Designing a minibinder for a putative biotin ligase

An isoleucine on an exposed strand anchors this site, offering a binder both backbone hydrogen bonds and a hydrophobic side chain. It belongs to the target, a putative biotin-(acetyl-CoA carboxylase) ligase from Sphaerobacteraceae.

Target: MEWRIERYETVGSTMEIAAGHAVRGAPAGLVVIAEEQTTGRGRLGRVWLAPPGTSLLLTALFRPSLEAARSSELSRLIAQRAGDAIAEVTGVRARIKDPNDLLIDGKKIAGILCQTSIRGDQLDYLLVGIGLNVNIPPDQLPFPTATSLLAVTGIAHDRELLLSAFLARLADLPELTCADVEP

Starting binder: DEPRYTPDLNVTPEDARRILEAFPAYPDSLDDPGAWTFRLLEDYRDGDERVILVEVSFDGEIMGRVELYTE

The two are predicted to dock like this:
């Protein structure tokens, strides 16, 4: 998978931007990443507000050749791959809280949000959004039920390494790429 | 009290089924139907097709969205 990365300082939501591209026919492999989201949807309908430059906030576009009825399998697979990417870079294992949260020590480290688009019985596109709390200082966490990789490990982490690890693990997921189904 | 499953959708039963089937959630989460809620975000026409976008929540947390092209 060749990624096309669009980087922004501040957006309303990376998912809304990616959705606009998808409706206009953008091919799979678009990644919209921002330093800050002002309307990112999250827990209890609240806006996910991370201080700029501290977190990994992105949406990736896929166009898998998949029947719509199979899309319910994807969210767990994506969450597993995000957890593996975090462990690869940091050595810390996150636990999946059904259906879309990753937790460390019972506190939310990341949220995954998917948008599926259906035409007929087929997926037209899939958007995979992730908000990963990377370098949010403990005193700036938005909720007492949230944490960050900085808070857990005591050191700052390279967001570009996390981005690369996450995207590589999504690219290896056949259900997202579909074109590489082996006989 | 907010209804636990209230599709505020003006769609056919078949389209409602397609939305539920395409929802990218763990199957085990669907065993608690009282915790799921649905909110219509967009409802517009694109040529001869109607396009709806539905936000799906579980126990007050937003879990995902489904866009559906329909009649």

The 71-residue binder pairs its third strand with target residues C114 to I118. Every structure and binding outcome here comes from computation, not experiment. Each candidate makes swaps in the template, the best binder so far.

Candidate 1. What does S29G+E55S+M63G+E67T do? Binder loop residue S29 has no steady contact, E55 salt-bridges target R41, M63 rests on target P99, and E67 hydrogen-bonds to target S117 and Y125. Prediction: the modelled interface deteriorates, so the template stays. T67 keeps the strand pairing and bonds to target Q115, but the salt bridge, the Y125 contact and most P99 packing disappear. The shorter side chains probably lack reach.

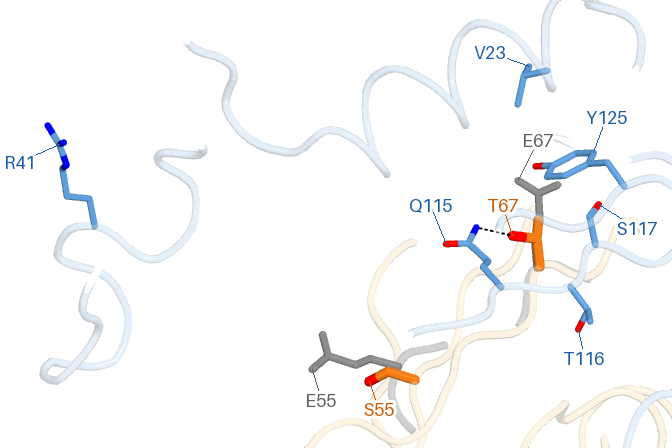
E67T and E55S near target R41, Q115, S117 and Y125, with old side chains gray, new ones orange and target residues blue. Each close-up shows one of several predicted models, with close polar atoms joined by dashes; a bond that most other predictions lack is treated as absent in the text.

Candidate 2. How does E49K+E55Q+E61Q+I62Y fare? Binder E49 and E55 salt-bridge target R119 and R41, while E61 lies near target D101 and I62 against target R41. Prediction: strongly deleterious, and discarded. No reliable pose emerges. Removing both bridging acids, and putting a positive charge near target R119, may be responsible.

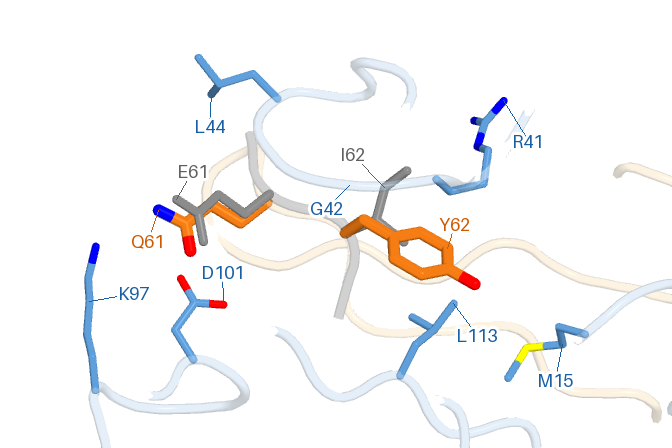
I62Y and E61Q, overlaid on the template's pose, near target R41, D101 and L113.

Candidate 3. What follows from Y26D+G64W? Binder Y26, in a loop, grazes target S72, R76 and P99; G64, on the pairing strand, grazes target L113 and C114. Prediction: the pair is deleterious and is dropped. D26 loses contact, while W64 meets target S71, S75, C114 and T116. The pose shifts and binder A22 and P24 release target T116, suggesting that the large ring displaces its neighbours.

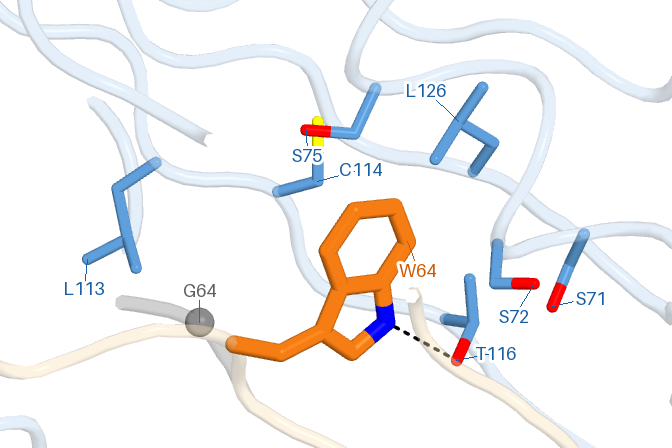
G64W among target S71, S75, C114 and T116.

Candidate 4. What about Y26V+E61D, changing the same lightly touching tyrosine and the acid near target D101? Prediction: neutral, leaving the template unchanged. V26 skims target S72, and D61 salt-bridges target R43. The tyrosine seems dispensable, and the new bridge brings no evident net gain.

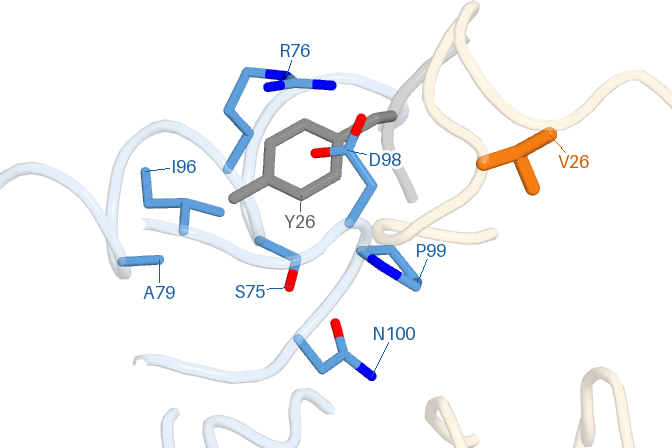
Y26V near target R76, D98 and P99.

Candidate 5. How does R18Y+I62Y+E67R+Y69E compare? Binder R18, in the helix, bonds to the backbone of target G120. Along the binder strand, I62 meets target R41, E67 target S117 and Y125, and Y69 target R119. Prediction: the modelled interface deteriorates sharply, and the template stands. Y18 keeps its bond, Y62 adds target L113, R67 reaches target V23, and E69 salt-bridges target R119. Lost contacts with target Q115, T116, I118 and Y125 may outweigh these gains.

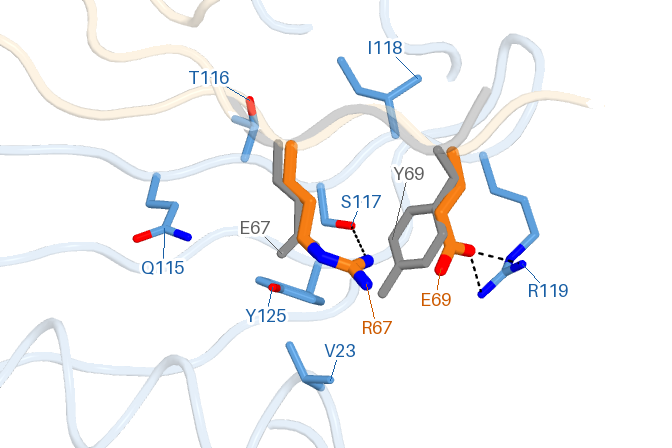
E67R and Y69E beside target V23, S117, R119 and Y125.

Candidate 6. What happens with R65L+E67R? Binder R65 lies against target Q115 and E67 against target S117 and Y125, both within the paired strand. Prediction: beneficial, and this becomes the template. Backbone pairing holds and L65 still covers Q115. R67 packs against target V23, S117 and Y125, hydrogen-bonding to the last, while binder R18 gains a salt bridge to target D121. Arginine's long stem and polar tip plausibly suit this mixed surface, though neither swap is tested alone.

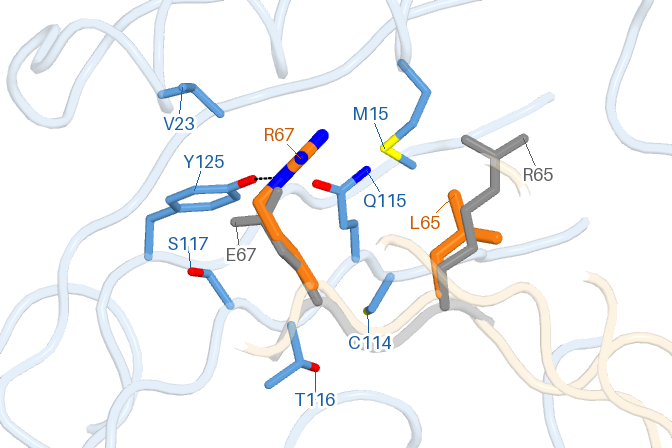
E67R and R65L facing target V23, Q115, S117 and Y125.

Candidate 7. What is the effect of E21G+L53V? Binder E21, in the helix, now just brushes target A69 and S72; L53, on the second strand, contacts target Q115. Prediction: the modelled interface deteriorates, so neither swap is kept. G21 makes only faint contacts and V53 no steady ones. Valine probably falls short of Q115, and glycine may loosen the helix.

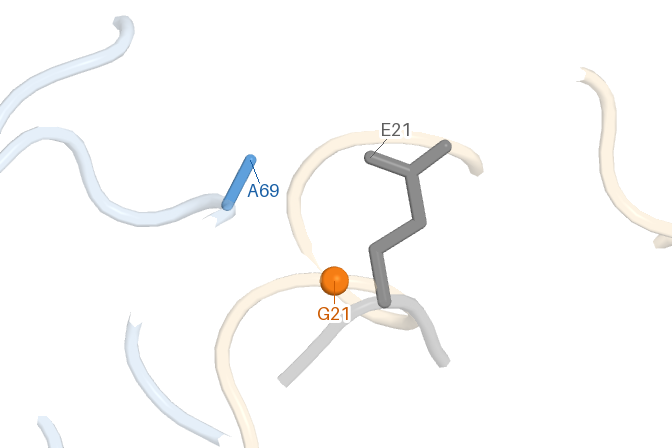
E21G beside target A69.

Candidate 8. Where does P24S+Y26M+L65T+R67L lead? In the binder loop, P24 grazes target S72 and Y26 has no steady partner. Binder L65 covers target Q115, and R67 spans target V23, S117 and Y125. Prediction: strongly deleterious, and set aside. The loop gains nothing, T65 hydrogen-bonds to Q115, and L67 packs only against S117. Backbone pairing survives, so lost side-chain coverage is the likely cost.

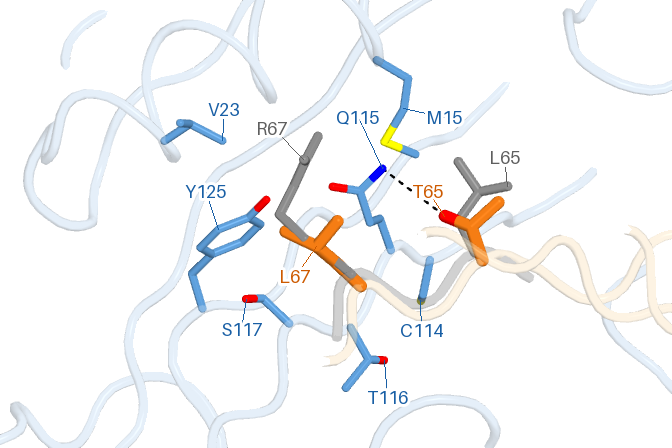
R67L and L65T facing target V23, Q115, S117 and Y125.

Candidate 9. What comes of R18Y+E21K+L68H+Y69R? Binder R18 holds target G120 and D121, E21 brushes target A69, L68 rests on target I118, and Y69 on target R119. Prediction: these swaps are deleterious and go no further. K21 remains marginal and H68 keeps I118, but Y18 loses the salt bridge and R69 puts a positive charge beside R119. Poorer charge matching is a plausible cause.

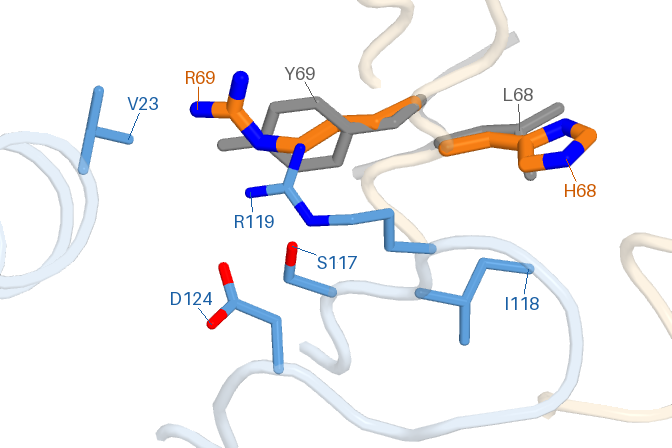
Y69R and L68H near target I118, R119 and D124.

Candidate 10. How does G64F+L68F perform? Binder G64 skims target L113 and C114, and L68 contacts target I118. Prediction: the modelled interface deteriorates; the template remains. Both rings make much the same contacts as their predecessors, while binder R18 releases target G120. The extra bulk may disturb the fit, but the contacts do not show how.

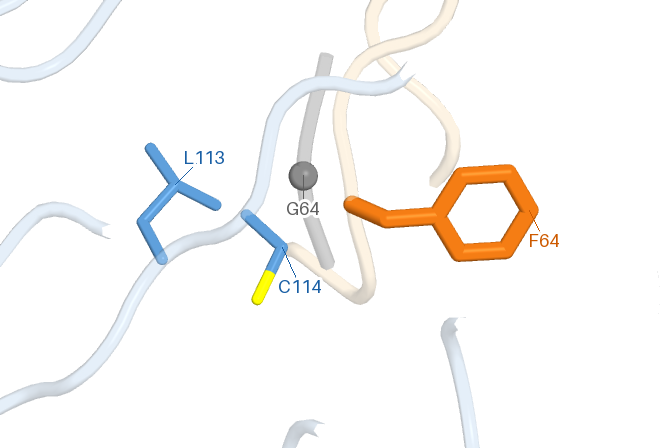
G64F beside target L113 and C114.

Candidate 11. What does A22G+F23H+Y26F+R67P bring? Binder A22 and F23 lightly touch the area around target S72, Y26 has no steady contact, and R67 pairs with target T116 and I118. Prediction: severely deleterious, and discarded. The model finds no dependable pose. Proline lacks a backbone NH and probably breaks the strand pairing, though the other swaps may contribute.

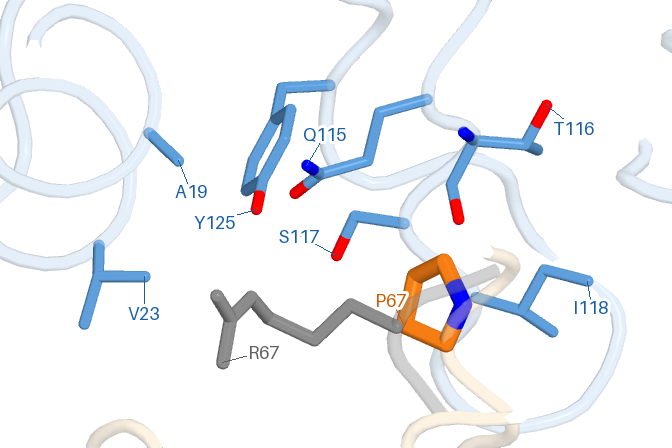
R67P, overlaid on the template's pose, near target T116, S117 and I118.

Candidate 12. What about L53G+L68I, where the binder's leucines lie against target Q115 and I118 respectively? Prediction: the modelled interface deteriorates greatly, and both leucines stay. G53 loses contact, I68 scarcely reaches I118, and binder R67 leaves target V23. Packing along the target strand appears to need leucine's reach, and glycine may also weaken the binder's sheet.

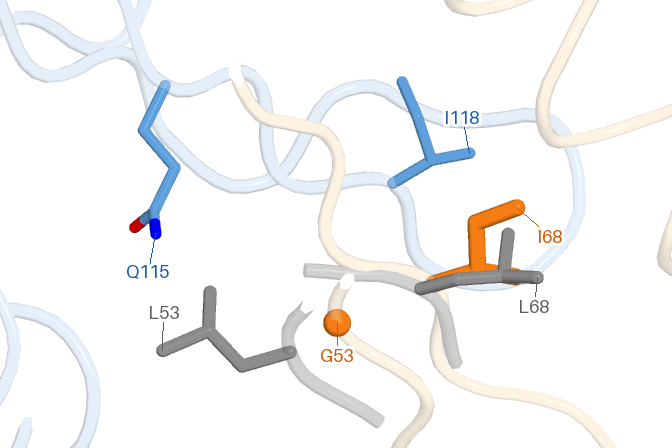
L68I and L53G opposite target I118 and Q115.

Candidate 13. How does R18T+P24Q+L68F+Y69M fare? Binder R18 engages target G120 and D121, P24 grazes target S72, and L68 and Y69 cover target I118 and R119. Prediction: strongly deleterious, so the template holds. Q24 has no steady contact, F68 keeps I118, and M69 adds target D124. However, T18 loses both polar links, and binder R67 loses target V23 and its bond to target Y125. These losses probably dominate.

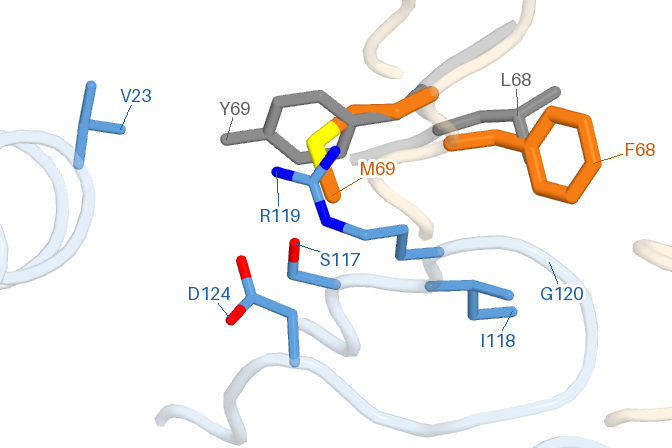
Y69M and L68F near target I118, R119 and D124.

Candidate 14. What follows from A16M+E21A+F58R+I62L? Binder A16 and F58 have no steady target contact, E21 brushes target A69 and S72, and the backbone of I62 bonds to target N100. Prediction: the modelled interface improves, giving a new template. M16 and R58 stay clear of the target. A21 settles against target A69, and L62 keeps its bond while packing against target R46 and L113. Closer nonpolar fit at these two positions is the likeliest explanation, though no swap is isolated.

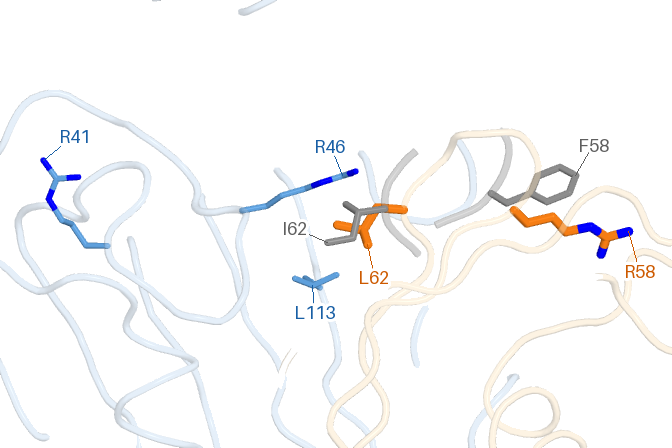
I62L and F58R, with target R41, R46 and L113.

Candidate 15. What does R18Y+L41V+E55M+G64Q do? Binder R18 holds target G120 and D121, and L41, on the first strand, contacts target L44. Binder E55 grazes target L44 and R46, and G64 target L113 and C114. Prediction: highly deleterious, and not adopted. M55 gains packing against L44 and Q64 bonds to target T116, but V41 nearly loses L44 and Y18 keeps neither polar link. The gains apparently cannot cover these losses.

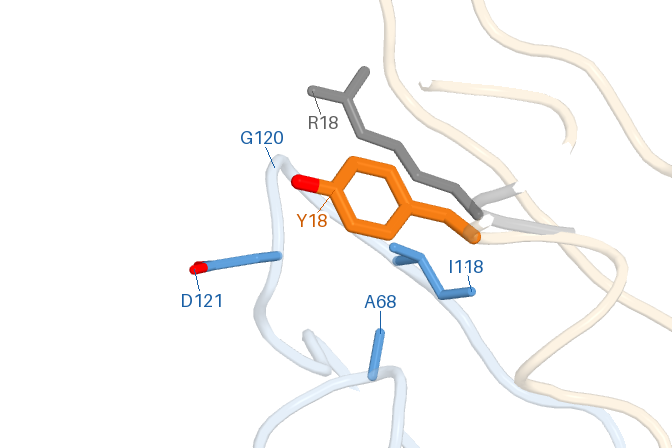
R18Y near target I118, G120 and D121.

Candidate 16. How does E42Q+E49M+L53I+L62Q compare? Binder E42 skims target R43, E49 salt-bridges target R119, L53 contacts target L44 and Q115, and L62 target R46 and L113. Prediction: the modelled interface deteriorates markedly, leaving the template in place. Q42 remains peripheral, and Q62 bonds to the backbone of target L44 and R46. M49 loses the salt bridge, I53 loses Q115, and binder R67 leaves target V23, which together probably outweigh the new bonds.

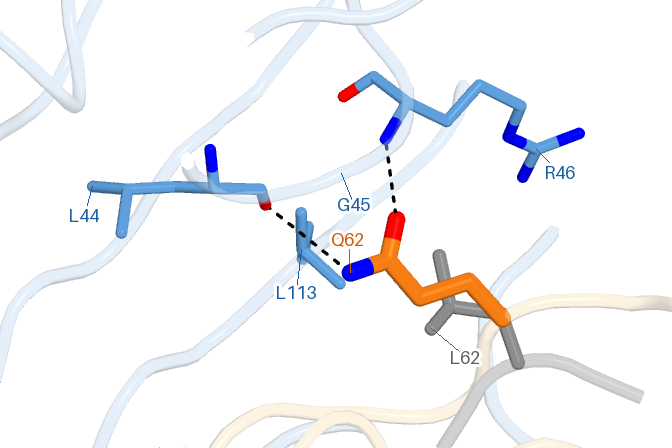
L62Q among target L44, G45, R46 and L113.

The best design is candidate 14, carrying A16M+E21A+F58R+I62L+R65L+E67R. Its interface is confidently modelled and predicted to improve on the start.

Final binder: DEPRYTPDLNVTPEDMRRILAAFPAYPDSLDDPGAWTFRLLEDYRDGDERVILVEVSRDGELMGLVRLYTE

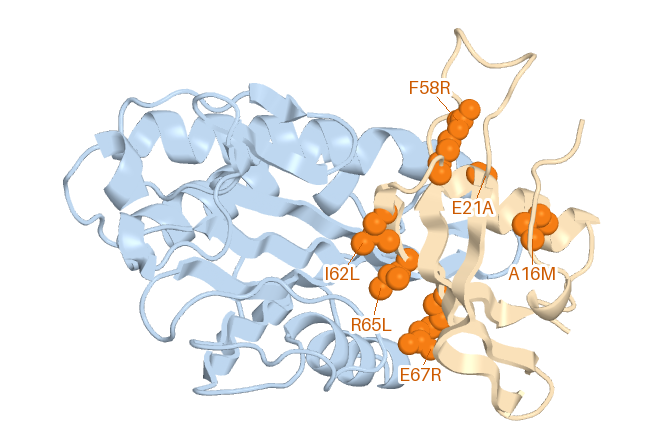
The final complex, with the target pale blue, the binder pale orange and side chains that differ from the start as orange spheres.

The predictions favor a binder strand whose positions 65, 67 and 69 pair with target C114, T116 and I118. Along it, they favor leucines at 62, 65 and 68 against target L113, Q115 and I118, methionine at 63 on target P99, and arginine at 67 across target V23, S117 and Y125. Binder L41 and L53 cover target L44, with L53 also reaching Q115, and a small alanine at 21 fits against target A69. At the edge, binder R18 complements target G120 and D121, while binder E49 and Y69 meet target R119.

Since swaps always come in groups, the cautions are inferences. The predictions disfavor proline in the paired strand, replacing the binder's glycine at 64, shortening or reshaping its leucines at 53 and 68, putting positive charge beside target R119, and giving up the charges at binder positions 18 and 49.